The surface this binder covers on its target, a DUF4232 domain-containing protein from Amycolatopsis, is a patch of beta strands bordered by loops. The strands offer small, greasy alanines and valines alongside a few polar and charged residues, while the loops add bulkier leucine, tyrosine, methionine and isoleucine side chains. All the structures and effects described here are computed predictions, unverified by experiment.

Target sequence: MRALPAVLLLTLLASCGKAAHPDNGIEPPLLTVGPSTPVDTPGPRCPDSGLSVTAGEVDAALGHRASVLTATNCGTTPVHLDGYPAIRLLDATRAPLAVTVAHDSSYMAIDPGPAPLTVAPGGRALTVLSWSNTVTYGDSATGAFVEVVPLPGAAAQTLPLDTDLGTTGSLTVTAWASSLRS

Starting minibinder, 91 residues long: QFNLTFEEFLEEVYESILEYLIELSEERGFKILSLEVDEDGIKVTVEKDGEIKTLKLDGFFDDTVEEAEKDEEAFEDMIDFAKMFIKFRLQ

Structure prediction before any mutation:
């Protein structure tokens, strides 16, 4: 049996860095353009709900996958959120996948649970989708799109999102929040 | 060839995670207060915009450490998972 040093401690690094750049770097939010615009803008028009949803890059390690969905208030009035987006995964033909969507934490994201959130014009709300590509028995599932209803009564938004679910048949989603918990 | 003692394994994990934290801190503007790596897992404490944030990956080693001590690819896969965890949890 080896004797184990219990703890390695790092000395403090003094950095007075200011707020990190937002991961998405959205610059000009309100361009009304057709398909194939070169600027990074929300869709052609602000949805009636006031929330334009975008999907972050999929990160992956050891079978774990995650993506941050960002709802940006591109309207002129505050939007009130309390709960979770409704999520459905679609294959490359836009047919729904049989996937259980759970309101839960993952290794990558703590679910804060539903709480009232007011998203001011130009503001954002975040949710994290998490899944695994584990293969055991049965057919593998592969998604190509996510369908998002950001709040009750809003129109669905369909976003490209590659999801390699293996045989797991499940995905977690966290409640809307203004920031992600550590 | 690739065959670490447990103490060497913890040192390699510490060094790999520290290197990543330094890079991430420069990108996101947080201050690293501590990094602890032991048999129970990884604990990171940072300060960002006057707030202290603590991140724990407990039980990280429970099922993977034996392979990761003896197989470089398994070690790198485990490190990639820890980096992803840190990346998502230290937004």
């Amino acid at each position: 049996m080896r004797a184990l040093p219990a703890v390695l401690l790092l000395t403090l690094l003094a950095s007075c860095g200011k707020a990190a750049h937002p991961d998405n770097g959205i610059e000009p939010p309100l361009l009304t353009v057709g398909p194939s615009t070169p600027v990074d803008t929300p869709g052609p028009r602000c949805p009636d709900s006031g929330l334009s949803v975008t999907a972050g890059e999929v990160d992956a390690a050891l079978g774990h996958r995650a993506s941050v969905l960002t709802a940006t208030n591109c309207g002129t009035t505050p939007v009130h959120l309390d709960g979770y987006p409704a999520i459905r995964l679609l294959d490359a033909t836009r047919a729904p996948l049989a996937v259980t969507v759970a309101h839960d934490s993952s290794y990558m994201a703590i679910d804060p649970g539903p709480a009232p959130l007011t998203v001011a014009p130009g503001g954002r709300a975040l949710t994290v989708l998490s899944w695994s590509n584990t293969v055991t028995y049965g057919d593998s599932a592969t998604g190509a799109f996510v369908e998002v209803v950001p709040l009750p009564g809003a129109a669905a938004q369909t976003l490209p999102l590659d999801t390699d679910l293996g045989t797991t048949g499940s995905l977690t989603v966290t409640a809307w929040a203004s920031s992600l918990r550590s | 060839q690739f065959n670490l003692t447990f103490e060497e394994f913890l040192e390699e994990v510490y060094e790999s995670i520290l290197e990543y934290l330094i890079e991430l801190s420069e990108e996101r503007g947080f201050k690293i207060l501590s990094l602890e790596v032991d048999e129970d897992g990884i604990k990171v404490t940072v300060e960002k915009d006057g707030e202290i944030k603590t991140l724990k990956l407990d039980g990280f080693f429970d099922d993977t450490v034996e392979e990761a001590e003896k197989d470089e690819e398994a070690f790198e896969d485990m490190i990639d998972f820890a980096k992803m965890f840190i990346k998502f949890r230290l937004q």

At the start, the binder meets this patch with its third helix. Binder residues M84 and F88 lie across the strands, D77, F81, F85 and R89 face the loops, and K87 pairs with target D59. Each variant makes one or more swaps in the reference, meaning the best binder design so far.

## Variant 1: Helix 1, strand 1 and a loop

The first variant is Y14->V + L33->W + E39->I. Binder Y14 grazes target L9, L33 grazes target L10, and E39 has no lasting contact. Under this variant, the predicted interaction with the target is essentially unaffected, so the starting design remains the reference.

The binder shifts its position, with V14 resting on target L8 and W33 making a backbone-to-backbone hydrogen bond with target L12. These new contacts near the target's N-terminus bring no evident net benefit.

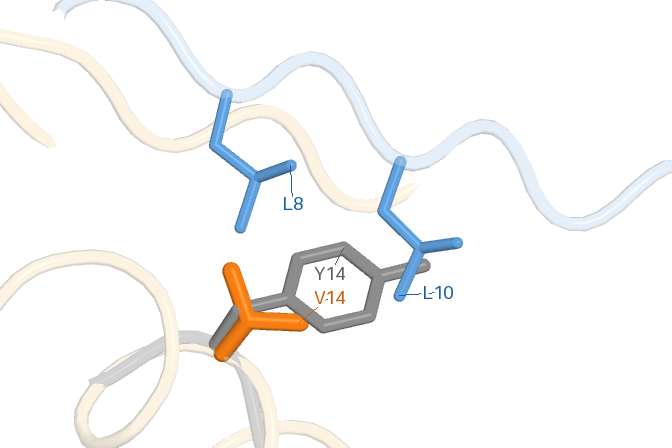
Y14->V near target L8 and L10, with the old binder overlaid on the new pose, the old side chain in gray, the new one in orange and target residues in blue. Dashes in these pictures mark polar contacts in a single prediction; the discussion ignores those that don't recur across predictions.

## Variant 2: Serine at position 85

F85->S replaces a helix 3 ring that leans on target Y107. This variant looks like a far worse binder than the reference in the prediction, and it is dropped.

The model can no longer place the binder reliably. Serine is small and polar, so it probably cannot supply the nonpolar surface that the target's tyrosine rests against.

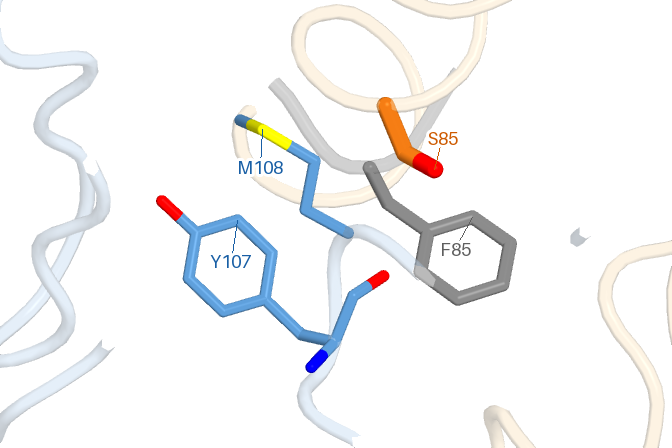
F85->S beside target Y107 and M108.

## Variant 3: Aspartate at position 89

Next comes R89->D, at a helix 3 arginine that hydrogen-bonds to the backbone of target Y107 and lies against target M108, I110 and S182. Predicted affinity for the target: much worse, so the arginine stays.

No dependable binding arrangement emerges. Arginine has a long stem for packing and a tip that donates hydrogen bonds. Aspartate is short and oppositely charged, and likely does neither job.

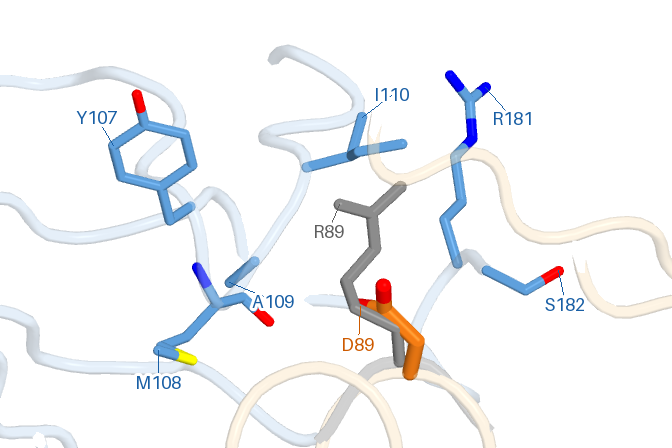
R89->D overlaid on the reference pose, near target Y107, M108, I110 and S182.

## Variant 4: Two rings and an acid

Y14->F + D77->E + F85->I changes the tyrosine that brushes target L9, along with two helix 3 residues that touch target L62 and Y107, respectively. With these swaps, the predicted affinity of the binder rises, and the variant becomes the reference.

F14 has no stable contact, E77 still meets target L62, and I85 still meets target Y107. Elsewhere, binder F81 loses touch with target M108, and binder M84 with target H64. The contacts don't explain the gain, and no single swap can take credit. Position 85 evidently manages without a ring, though, which suggests that the serine lacked hydrophobic bulk.

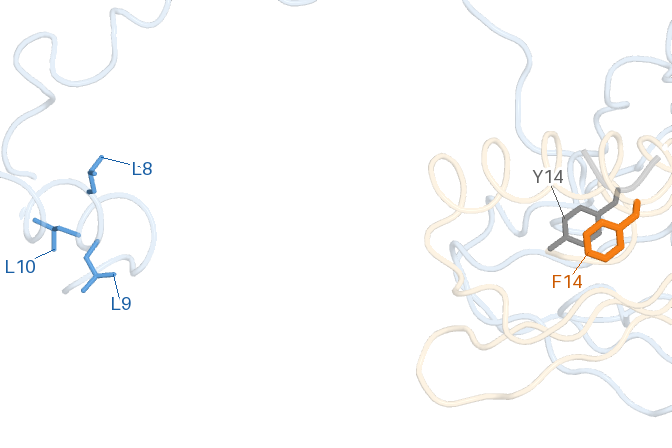
Y14->F near target L8, L9 and L10.

## Variant 5: Positions 65, 84 and 88

In V65->Y + M84->K + F88->R, the helix 2 valine has no regular partner on the target. M84 spreads over target D59, A60, A61, R65, A66 and M108, while F88 covers target D59, A66, V68, M108 and V128. According to the structural model, the combination sharply decreases binding, and it is set aside.

The binder's placement becomes uncertain. Positive charges might seem a good match for target D59, but much of this surface is nonpolar, and burying them there is probably costly.

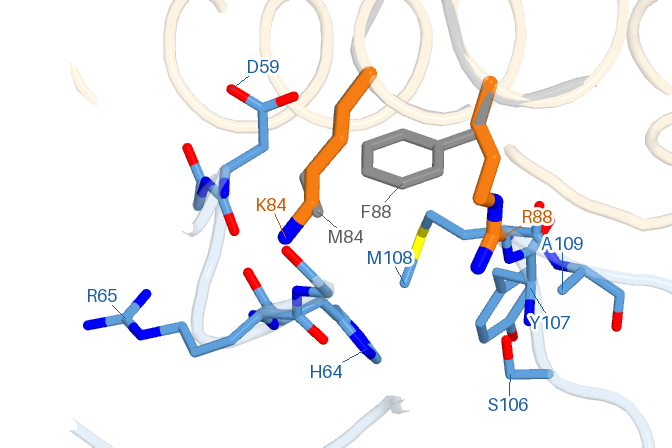
F88->R and M84->K overlaid on the reference pose, near target D59, A60, A66 and M108.

## Variant 6: Positions 53, 85 and 88

K53->G + I85->L + F88->E alters a strand 3 lysine that skims target S182, the isoleucine on target Y107, and the ring over target A66, V68 and V128. What this does to modelled binding is weaken it greatly, so the reference stands.

There is no trustworthy complex to inspect. The glutamate is the likeliest cause, since it puts a negative charge on greasy residues and beside acidic target D59, although the other swaps may contribute.

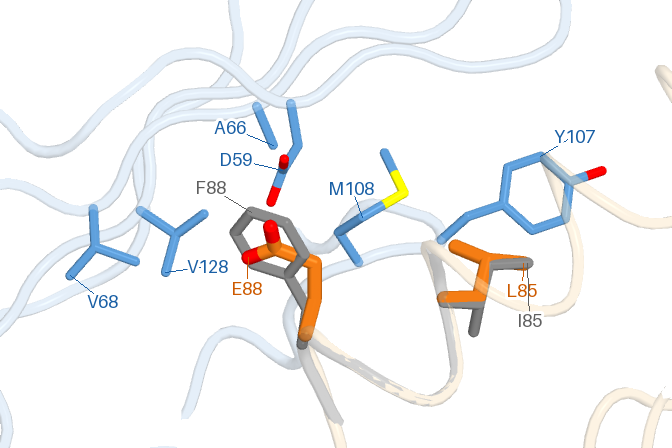
F88->E and I85->L overlaid on the reference pose, near target D59, V68, Y107 and V128.

## Variant 7: Helices 1 and 2

F14->Y + E26->K + T64->Y changes two residues in helix 1 and one in helix 2, none in steady touch with the target. Under this variant, interaction with the target is predicted to be favoured, and all three swaps carry forward.

The pose shifts, and Y64 now lies against target L62, while Y14 and K26 make no lasting contact. A broad ring could plausibly help cover that loop leucine, but its effect is not separated from those of the other swaps.

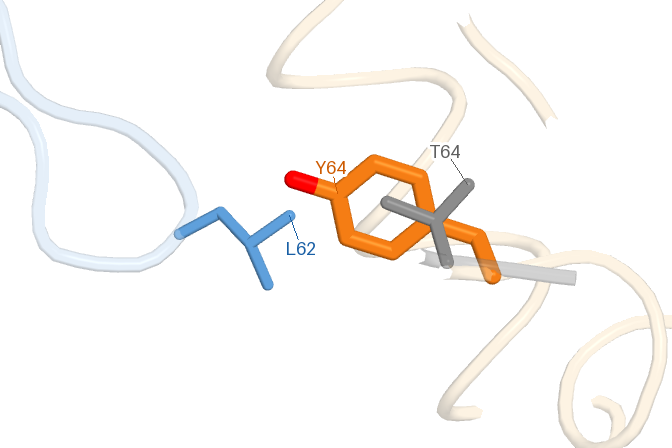
T64->Y beside target L62.

## Variant 8: Glycine, proline and isoleucine

S25->G + I32->P + V37->I involves one residue in helix 1 and two in strand 1, none of which consistently meets the target in the current pose. In the model, this variant looks like neither a better nor a worse binder than the reference, and it is not kept.

The new residues also stay off the interface. Glycine can loosen a helix and proline can disrupt a strand, but any such cost does not show in the outcome.

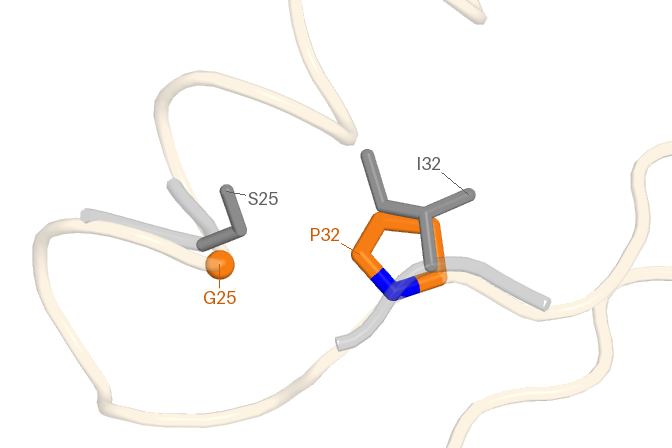
S25->G and I32->P, with no target residue close enough to draw.

## Variant 9: Glycine on its own

Here S25->G is tried alone, replacing the helix 1 serine that has no target partner. Predicted affinity for the target: about the same, and the reference is unchanged.

The glycine finds no partner either, which probably explains why the swap matters so little.

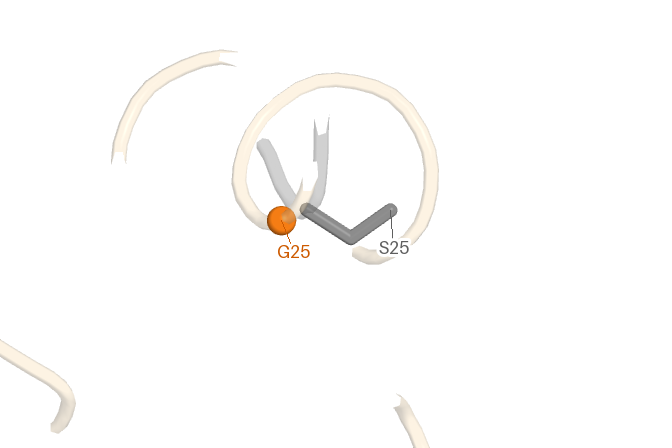
S25->G, with no target residue near enough to show.

## Variant 10: Positions 64, 77 and 89

Y64->T + E77->K + R89->V replaces two residues that touch target L62, plus the arginine bonded to the backbone of target Y107. With these swaps, the expected affinity falls steeply, and the variant is discarded.

The model finds no convincing way to seat the binder. Earlier designs form an interface with T64, so suspicion falls more on the charge reversal at 77 and especially on the valine, which lacks arginine's reach and hydrogen-bonding tip.

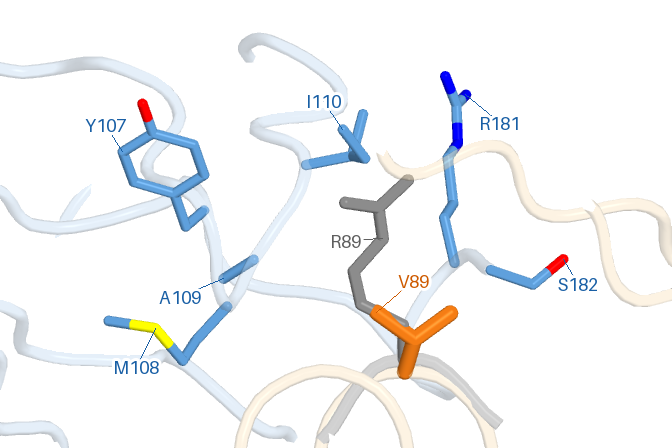
R89->V overlaid on the reference pose, near target Y107, M108, I110 and S182.

## Variant 11: Positions 53, 85 and 89

In K53->R + I85->L + R89->T, the old lysine just reaches target S182, the isoleucine sits on target Y107, and the arginine lies along that tyrosine's loop. According to the structural model, the set greatly decreases binding, so none of it is kept.

Again the complex is poorly defined. The first two swaps are chemically mild, which points toward the short threonine at 89. That would fit the other losses of this arginine, though leucine at 85 has not been tested alone.

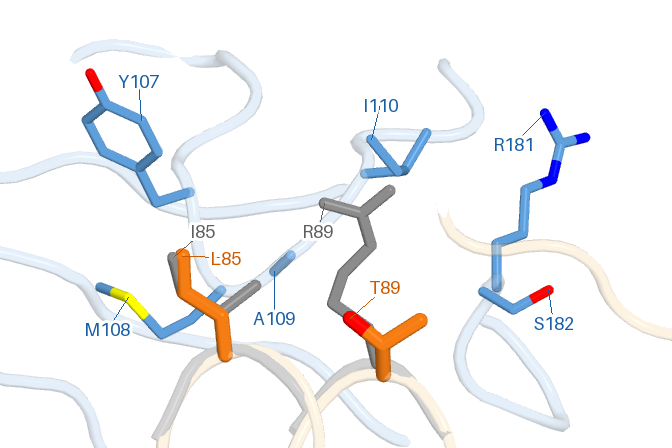
R89->T and I85->L overlaid on the reference pose, near target Y107, M108 and I110.

## Variant 12: Along helix 3

F81->E + K87->F + F88->I changes the ring that touches target A61, L62, H64 and Y107, the lysine salt-bridged to target D59, and the ring over the target's strands. What this does to predicted binding is weaken it severely, and the reference holds.

The new contacts cannot be read with confidence. Each swap has a plausible cost: glutamate brings charge to a packing site, phenylalanine cannot form a salt bridge, and isoleucine covers less surface than a ring.

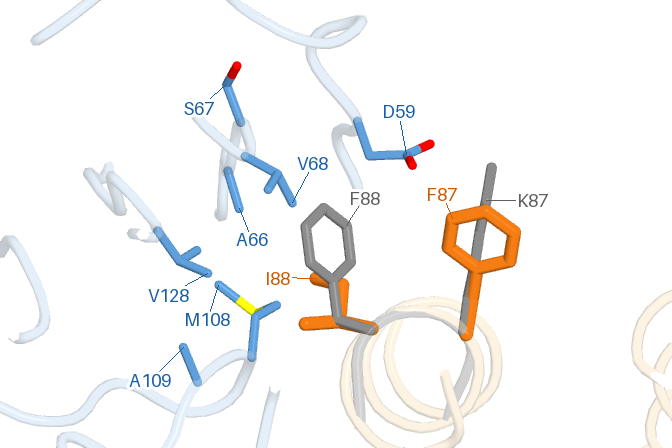
F88->I and K87->F overlaid on the reference pose, near target D59, A66, V68 and V128.

## Variant 13: Glutamine at position 18

L18->Q replaces a helix 1 leucine that makes no sustained target contact. Under this variant, the computed interaction is more or less unaffected, and the leucine stays.

Q18 does not engage the target either, so the change in polarity probably goes unfelt at the interface.

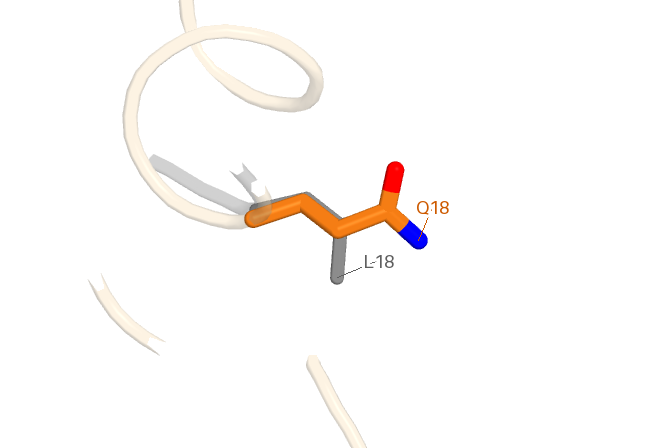
L18->Q, with no target residue within drawing range.

## Variant 14: Isoleucine at position 82

A82->I enlarges a helix 3 residue that has no persistent contact with the target. This variant looks like a better binder than the reference in the prediction, and it becomes the new reference.

I82 itself still has no steady target contact, but binder F60, in helix 2, now settles against target Y107. The gain belongs to this single swap and appears to be indirect. The larger side chain may adjust packing within the binder so that F60 can reach the target.

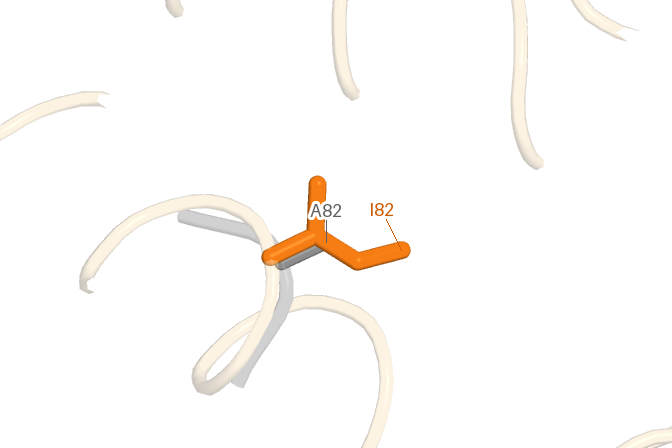
A82->I, with no target residue close enough to appear.

## Variant 15: An aspartate and two arginines

E77->D + M84->R + F88->R shortens the acid on target L62 and replaces the methionine and phenylalanine that share target D59, A66 and M108. With these swaps, the modelled affinity falls a long way, and the variant is dropped.

The binder has no clear resting place. Aspartate at 77 already touches target L62 in the starting design, so the arginines are the likelier problem, once more bringing charge onto a largely nonpolar surface.

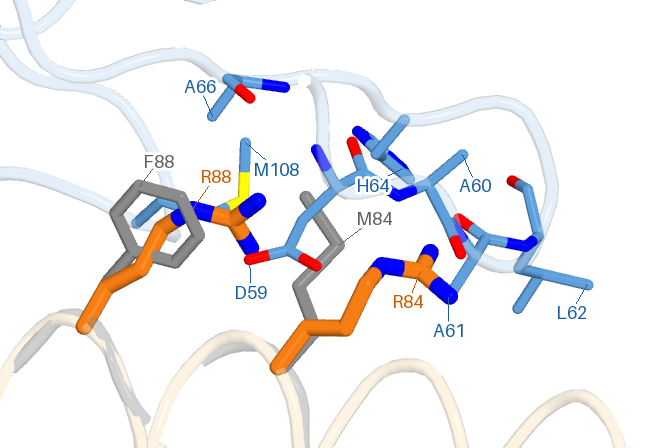
F88->R and M84->R overlaid on the reference pose, near target D59, A61, A66 and M108.

## Variant 16: Positions 54, 88 and 89

T54->H + F88->A + R89->T changes a strand 3 residue with a backbone hydrogen bond to target S182, the ring on target V68 and V128, and the arginine at target Y107. According to the structural model, this markedly decreases binding, and the reference is retained.

No reliable pose is found. Alanine and threonine are much smaller than the residues they replace, so the binder probably loses its hold on the strands and the loop together. The histidine's part is unknown.

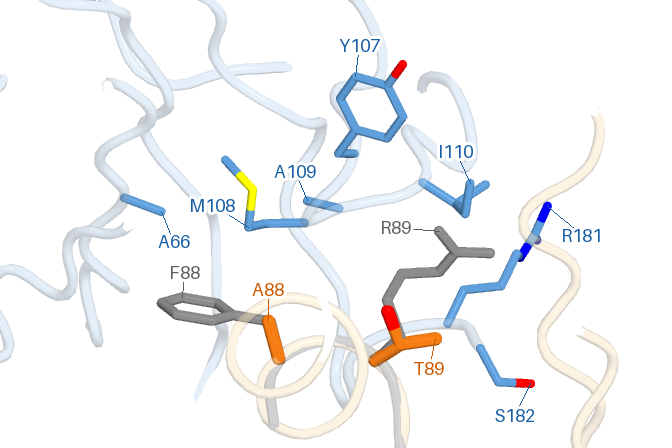
F88->A and R89->T overlaid on the reference pose, near target A66, Y107, M108 and I110.

## Variant 17: Helix 3 and the tail

In F81->L + M84->Y + Q91->F, the old phenylalanine touches target L62 and Y107 among others, the methionine lies across the target's strand alanines, and the terminal glutamine meets target L180. What the trio does to expected binding is weaken it drastically, so it is not adopted.

The model cannot settle on a complex, even though no charge is added. Shape may be the issue: a rigid tyrosine might not fit where flexible methionine does, and leucine might not span the space of a ring.

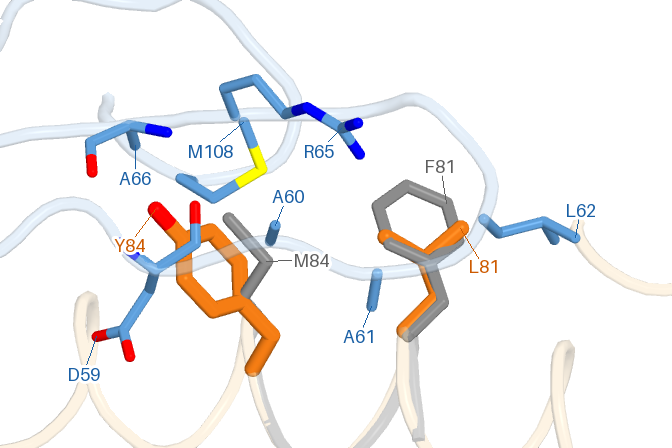
M84->Y and F81->L overlaid on the reference pose, near target A60, A61, L62 and A66.

## Variant 18: Positions 54, 77 and 87

Next is T54->Q + E77->Y + K87->R, at residues that respectively hydrogen-bond to target S182, touch target L62, and both rest on and form a salt bridge with target D59. Predicted affinity for the target: worse, so the reference stays.

Q54 keeps the backbone hydrogen bond, Y77 still meets target L62, and binder M84 regains target H64. R87 preserves the salt bridge but no longer packs against target D59. That might contribute, but such similar contacts don't clearly explain the decline.

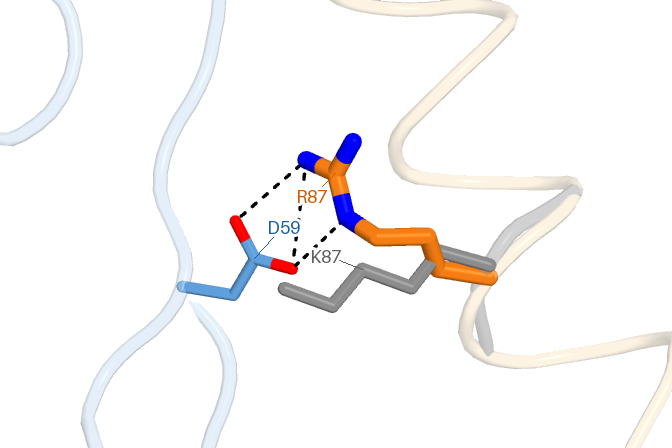
K87->R beside target D59, with the old binder overlaid on the new pose.

## What this target wants

The best design overall is variant 14, which is predicted to bind far better than the start, with a confidently modelled interface. It carries E26->K + T64->Y + D77->E + A82->I + F85->I, with position 14 back at its original tyrosine.

Final sequence: QFNLTFEEFLEEVYESILEYLIELSKERGFKILSLEVDEDGIKVTVEKDGEIKTLKLDGFFDDYVEEAEKDEEAFEEMIDFIKMIIKFRLQ

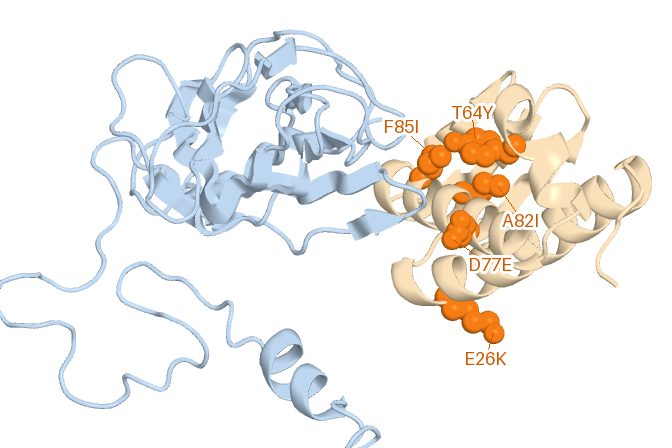
The final complex, with the target in pale blue, the binder in pale orange and side chains that differ from the start as orange spheres.

The predictions favor keeping helix 3 as the heart of the interface. They prefer flexible M84 and aromatic F88 over the target's strands, F81 by target L62 and Y107, and K87 at target D59, although these binder positions are only ever changed in combinations. Single swaps give firmer support for hydrophobic bulk at 85, where phenylalanine and isoleucine both serve, and for a long, hydrogen-bonding arginine at 89.

Around that core, the predictions favor extra cover for the target's loops: binder Y64 on target L62, and an isoleucine at 82 that appears to bring binder F60 onto target Y107. They argue against charges at 81, 84 or 88, a small polar residue at 85, and shorter side chains at 88 or 89. Even uncharged replacements in the core call for care, since the modelled surface seems to select for shape as well as greasiness.